Designing a minibinder against the SidC carrier domain

The target was the carrier domain of the nonribosomal peptide synthetase SidC from Aspergillus fumigatus.

Target sequence: EKALELRTLVLDLVAQTTGQDISVIKPNTSLYTLGLDSLGSMQFLQKLRDKSLHNLSVGDVLQSNTVNGLLTLILNGK

Starting binder sequence: SMVERELGRQIFDTFLQVKRLSKEKGLSPRLRRDAKRALDAFAYHAKRGDPDGMRAAIAALRRVVEQLKAL

Structure prediction before any mutation:
């Protein structure tokens, strides 16, 4: 369904941006530990907006600590 | 805040300029490092709610844009 599709998309984009295998990305894994720095965060946001997902601000991405934090913000932003 | 949202828009727009110019001109290791440092500075000041620091970071990234335009 829509929420599951969105979750899969976000995980794919995090994997693409960090170069990590999607299998090592868990909801409570630190974005910092995955290697998502400021440059990666901007690339992630760009890819998200390219998919017409405009729910996240730059502040939201830069202040999120975990994959679950990003997902919560994206899913709540309709 | 509205100010922080606007500054976020500015840094993102400037980042997109760097990407566009880099496709055309290439991005030297030095300029890549400068861009990363500007973005890191923006993130640091955004976490502290420091608009002056955020503006300085935007200016730093804009200098990368200007250097790319000059190539």
């Amino acid at each position: 369904e829509k929420a599951l599709e969105l979750r899969t998309l976000v995980l794919d984009l995090v994997a693409q941006t960090t170069g990590q295998d999607i299998s090592v990305i868990k909801p409570n894994t630190s974005l910092y530990t995955l290697g998502l720095d400021s440059l990666g965060s901007m690339q992630f946001l760009q890819k998200l907006r390219d998919k017409s997902l405009h729910n996240l601000s730059v502040g939201d991405v830069l202040q999120s600590n975990t994959v679950n934090g990003l997902l919560t913000l994206i899913l709540n932003g309709k | 805040s509205m100010v922080e949202r606007e500054l976020g828009r500015q840094i993102f727009d400037t980042f997109l300029q760097v990407k566009r110019l880099s496709k055309e001109k290439g991005l030297s290791p030095r300029l890549r490092r400068d861009a990363k440092r500007a973005l890191d500075a923006f993130a640091y000041h955004a976490k502290r709610g420091d608009p002056d620091g955020m503006r300085a970071a935007i200016a730093a990234l804009r200098r990368v844009v200007e250097q790319l335009k000059a190539l």

All structures and binding effects described here were computed, and none was measured in an experiment.

1. The replacement Phe15Glu, in the binder's first helix, was predicted to weaken binding greatly relative to the starting design. The phenylalanine had rested against target Leu39, Met42 and Gln43, and with glutamate the binder could not be placed reliably. A charged group probably suited this largely nonpolar patch poorly.

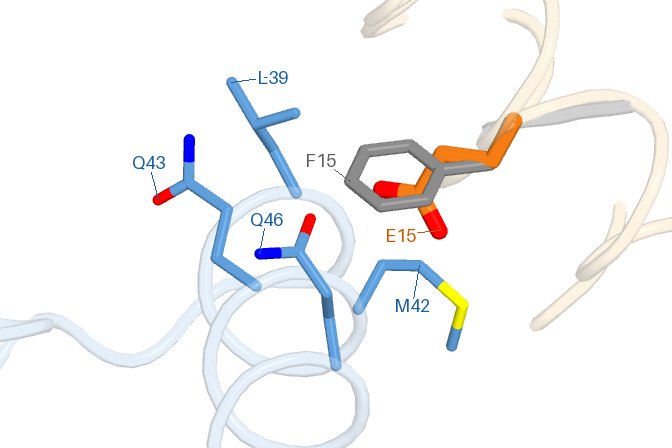
Phe15Glu is laid onto the earlier pose, with the old side chain in gray, the new one in orange and target Leu39, Met42, Gln43 and Gln46 in blue. The close-ups each come from a single predicted structure, whose polar contacts are dashed; the discussion ignores those that don't recur across predictions.

2. Leu16Met + Phe42Ser scored far below the running best, still the starting design. Methionine kept the leucine's contact with target Gln46, but serine lost the ring's packing against target Leu62 and only grazed target Met42. The binder shifted, and its Phe15 left target Gln43. Losing the ring seemed the likelier cause, though neither replacement was tested alone.

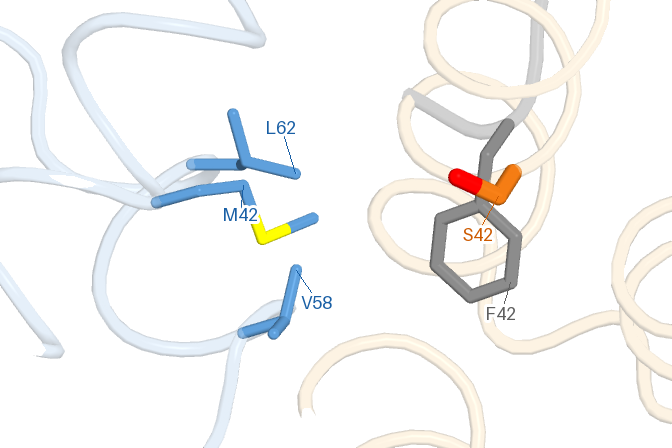
Phe42Ser is shown with target Met42, Val58 and Leu62.

3. The candidate Arg32Met + Asp40Glu was predicted to bind much more weakly. Binder position 32 lost only a marginal contact with target Leu39. Glutamate preserved the aspartate's hydrogen bond to target Ser38, but the longer side chain brought its negative charge near target Asp37, so repulsion may have contributed.

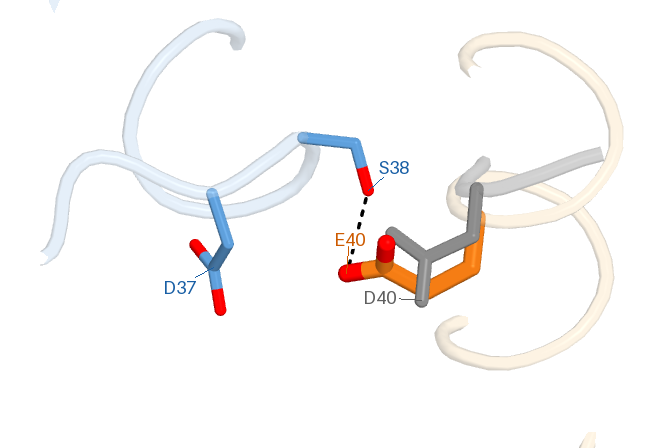
Asp40Glu appears beside target Asp37 and Ser38.

4. With Leu16Tyr + Asp40Leu, the candidate scored far below the running best. Binder Leu16 had touched target Gln46, and binder Asp40 had hydrogen-bonded to target Ser38. Leucine's side chain cannot form that bond, and tyrosine needs more room, but no dependable structure emerged to distinguish these explanations.

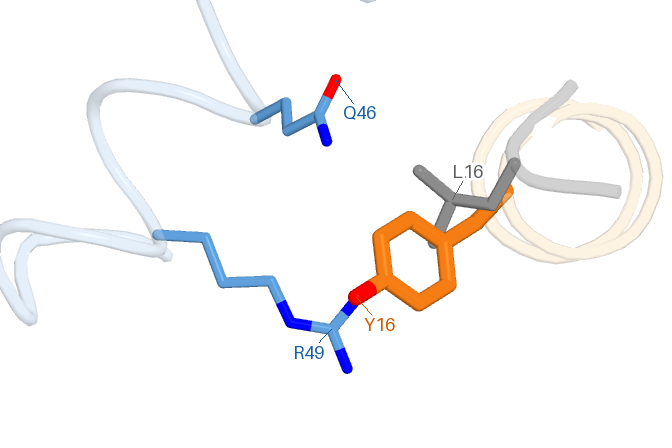
Leu16Tyr is shown with target Gln46 and Arg49.

5. Ile11Arg + Arg32Val was predicted to weaken binding sharply. The original residues had only brushed target Val58 and Leu39, respectively, and the new arrangement was uncertain, so the contacts explained little. One possibility was that a long, charged arginine fitted badly beside the nonpolar target Val58.

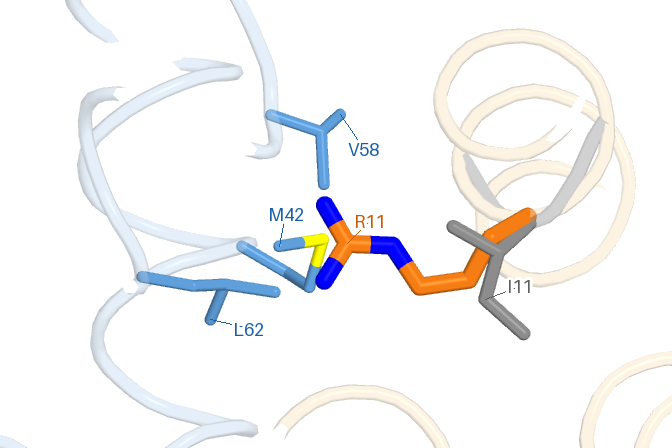
Ile11Arg is laid onto the earlier pose near target Met42, Val58 and Leu62.

6. Phe15Val + Asp40Gln scored far below the running best, and no trustworthy placement was found. Valine, although hydrophobic, was probably too short to span target Leu39, Met42 and Gln43 as the ring had. Glutamine might also have disturbed the hydrogen bond to target Ser38.

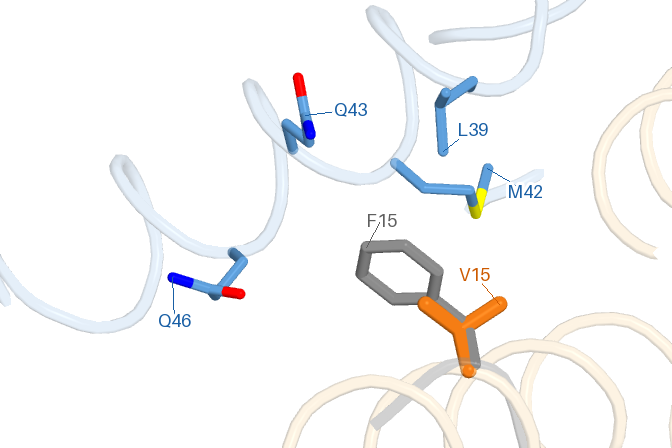
Phe15Val is overlaid on the earlier pose with target Leu39, Met42, Gln43 and Gln46.

7. Lys36Ala + Leu39Ile scored about level with the running best and was not kept. Alanine gave up the lysine's salt bridge to target Asp37, but binder Arg32 formed one instead. Isoleucine retained the contacts with target Leu39 and Met42 and added target Ser38 and Leu62. These gains may have offset the loss of the lysine.

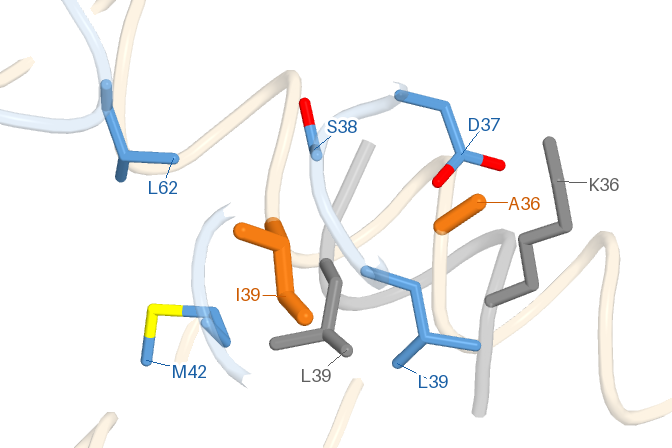
Leu39Ile + Lys36Ala is shown with target Asp37, Ser38, Leu39, Met42 and Leu62.

8. The candidate carrying Lys36Phe alone was predicted to bind far more weakly, and its position on the target was unresolved. Phenylalanine could not replace the salt bridge to target Asp37. Since the previous candidate had tolerated losing the lysine, the trouble may have been a bulky, nonpolar ring beside an acidic loop residue.

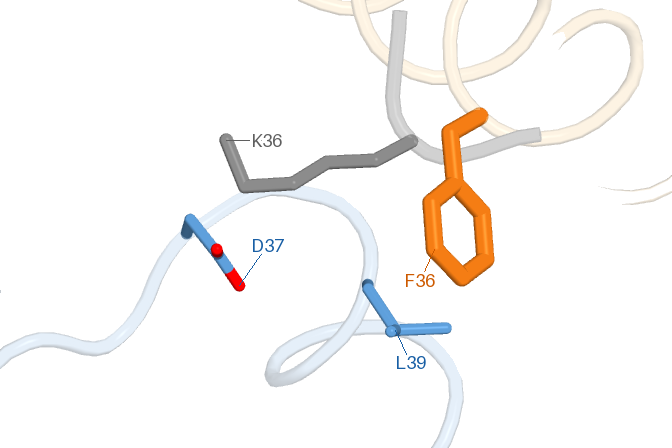
Lys36Phe appears with target Asp37 and Leu39.

9. Phe12Trp was predicted to weaken binding greatly. The phenylalanine, on the first helix, had nestled among target Met42, Leu45, Gln46, Arg49 and Val58. Tryptophan yielded no convincing complex, suggesting that its double ring was too large or awkwardly shaped for this site.

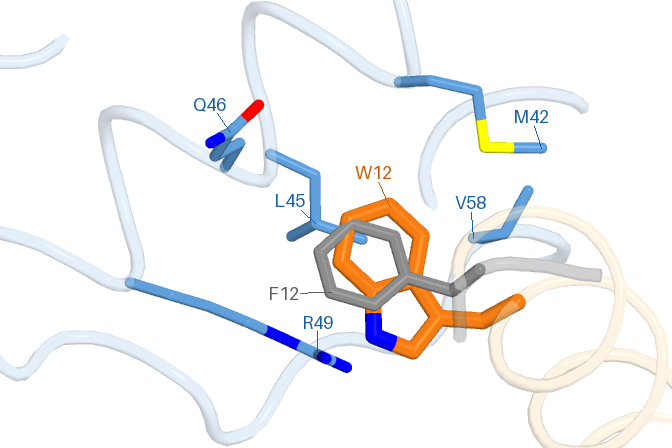
Phe12Trp is shown among target Met42, Leu45, Gln46, Arg49 and Val58.

10. Lys36Met + Ala43Gly scored far below the running best, without a reliable binding geometry. Methionine put another sizeable nonpolar group where lysine had paired with target Asp37. Glycine removed the methyl group that had touched target Leu62 and may have loosened the second helix. Either replacement could have been responsible.

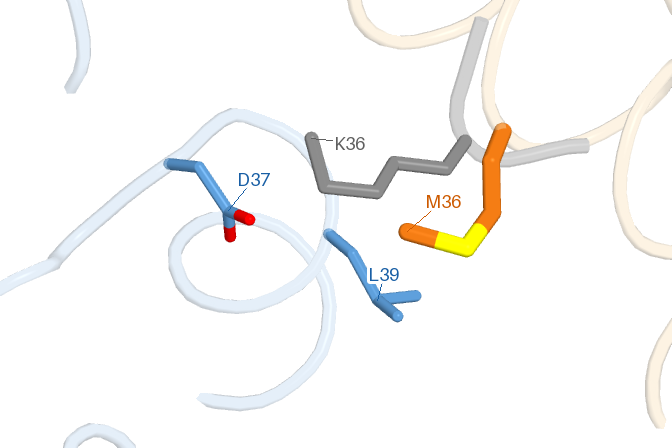
Lys36Met appears beside target Asp37 and Leu39.

11. Phe12Tyr + Lys19Ile left predicted binding about unchanged, so the starting design remained the running best. Tyrosine kept all of the phenylalanine's neighbours. Isoleucine lost the lysine's hydrogen bond and packing with target Gln46 and scarcely reached target Gln43. Elsewhere, perhaps in compensation, binder Lys36 gained a backbone hydrogen bond with target Ser38, and binder Lys47 met target Gln63.

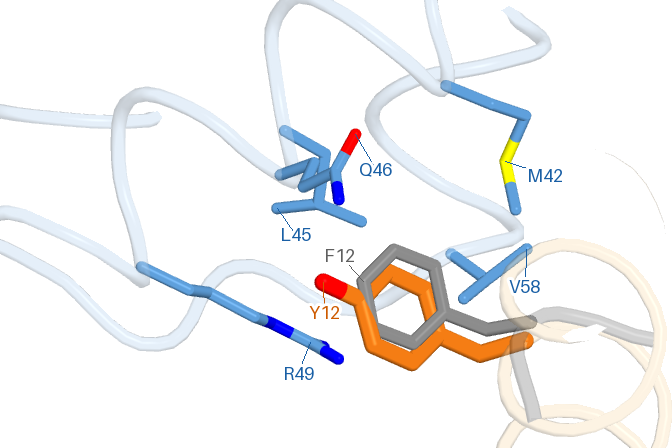
Phe12Tyr is shown with target Met42, Leu45, Gln46, Arg49 and Val58.

12. Lys19Asp was predicted to strengthen binding and was carried forward. Aspartate hydrogen-bonded to target Gln46 as lysine had, but no longer lay against it, while binder Phe15 gained contact with that glutamine. The shorter side chain may have made room for the ring, although the reversed charge could also have mattered.

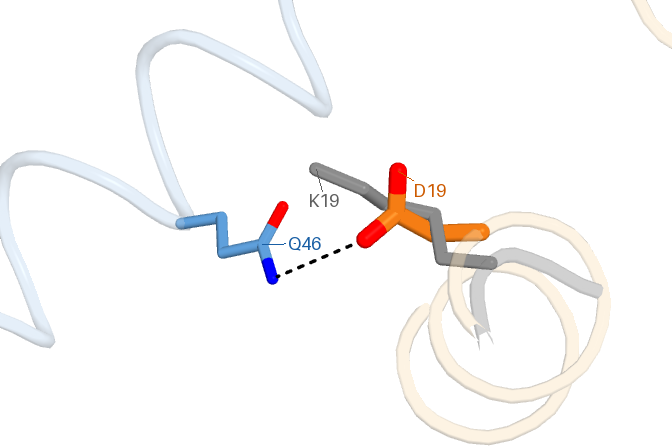
Lys19Asp appears beside target Gln46.

13. Val3Ala + Phe12Tyr scored above the Asp19 design and became the running best. Binder position 3 had no lasting contact with the target before or after. Tyrosine kept the contacts with target Leu45, Gln46, Arg49 and Val58 and recovered one with target Met42, which the phenylalanine lacked in the Asp19 design. That may have helped, but an indirect effect of the helix-favoring alanine could not be excluded.

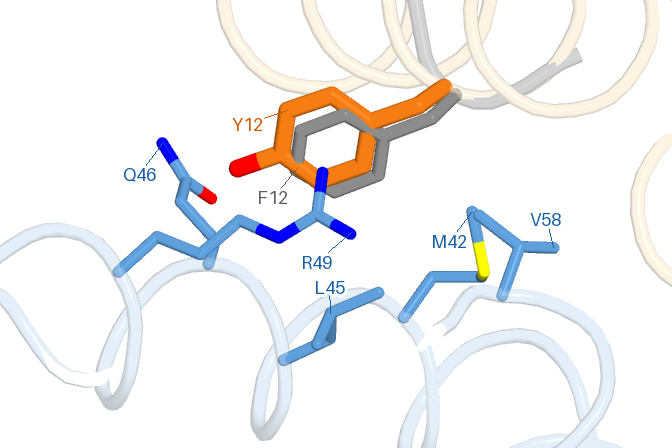
Phe12Tyr is drawn among target Met42, Leu45, Gln46, Arg49 and Val58.

14. With Gly8Glu + Tyr12Phe, the candidate was predicted to bind more tightly, and both replacements were kept. Glycine had hardly reached target Val58, whereas glutamate lay against it and hydrogen-bonded to the backbone of target Gly59. The restored phenylalanine had the same partners as tyrosine. Binder Ala35 and Lys47 gained contacts with target Leu39 and Gln63, respectively, while binder Phe15 lost target Gln46. The new contacts pointed to glutamate as the likelier contributor, though it was not tested alone.

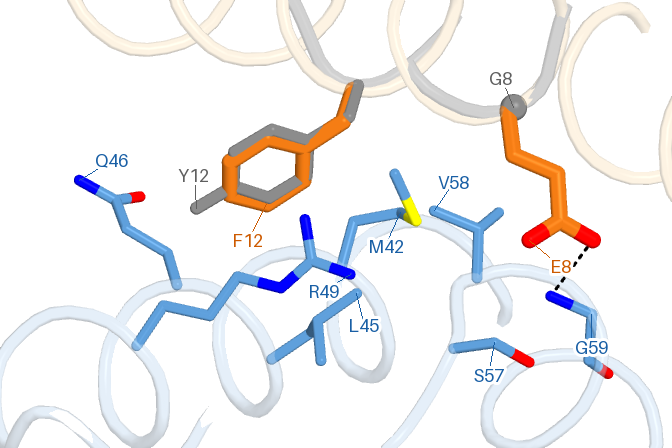
Tyr12Phe + Gly8Glu is shown with target Met42, Leu45, Gln46, Arg49, Ser57, Val58 and Gly59.

15. Gln67Arg, in the third helix, scored about the same as the running best and was not adopted. Neither side chain made a persistent contact with the target, which was consistent with the outcome. Binder Arg32 picked up a contact with target Leu39 without evident benefit.

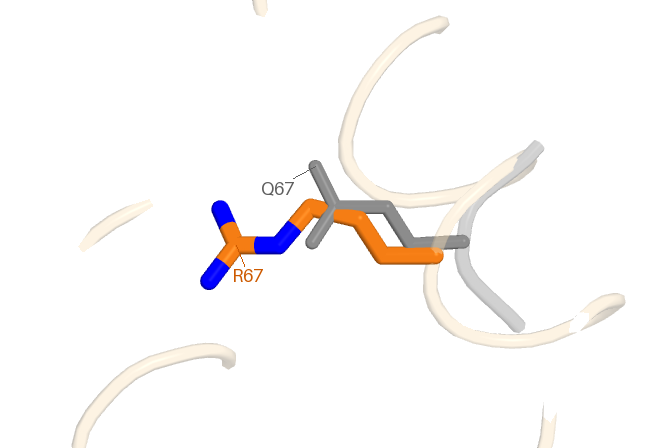
Gln67Arg is shown with no target residue close enough to draw.

16. Phe15Tyr + Lys36Asn made little difference to predicted binding, and the running best stood. Tyrosine kept the ring's contacts with target Leu39, Met42 and Gln43 and added packing and a hydrogen bond to target Gln46. Asparagine hydrogen-bonded to target Asp37 and to the backbone of target Ser38 and Leu39. Binder Arg32 again took over the salt bridge to target Asp37, suggesting that one polar network had substituted for another.

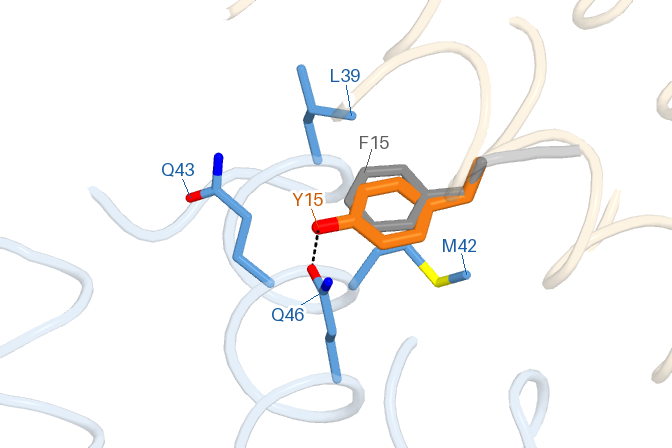
Phe15Tyr appears with target Leu39, Met42, Gln43 and Gln46.

The best design overall was candidate 14, which was predicted to bind far more tightly than the start. It carried Val3Ala + Gly8Glu + Lys19Asp, with position 12 back at phenylalanine.

Final binder sequence: SMAERELERQIFDTFLQVDRLSKEKGLSPRLRRDAKRALDAFAYHAKRGDPDGMRAAIAALRRVVEQLKAL

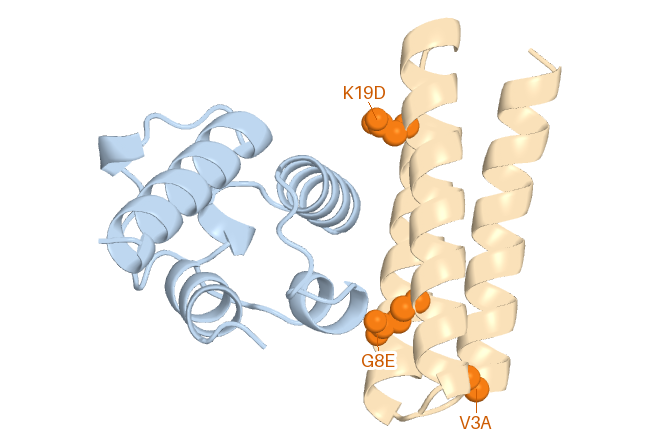
The final complex is shown with the target in pale blue, the binder in pale orange and the side chains that differ from the start as orange spheres.

The predictions favored an aromatic core on the binder's first helix, with position 12 among target Met42, Leu45, Gln46, Arg49 and Val58, and position 15 across target Leu39, Met42 and Gln43. Phenylalanine suited both, and tyrosine was tolerated in paired replacements. Binder Ile11, Leu16, Ala35, Leu39, Phe42 and Ala43 supplied the surrounding nonpolar contacts.

Around that core, the favored designs had polar side chains: binder Glu8 reaching the backbone of target Gly59, binder Asp40 bonding to target Ser38, and a positive partner for target Asp37, either binder Lys36 or Arg32. Aspartate was preferred to lysine at binder position 19, although its hydrogen bond was not among the final contacts.

The predictions clearly disfavored tryptophan at binder position 12, glutamate at 15 and phenylalanine at 36. With less certainty, because the replacements came in pairs, they also argued against shrinking binder residues 15, 42 or 43, placing arginine at 11 or methionine at 36, and replacing Asp40.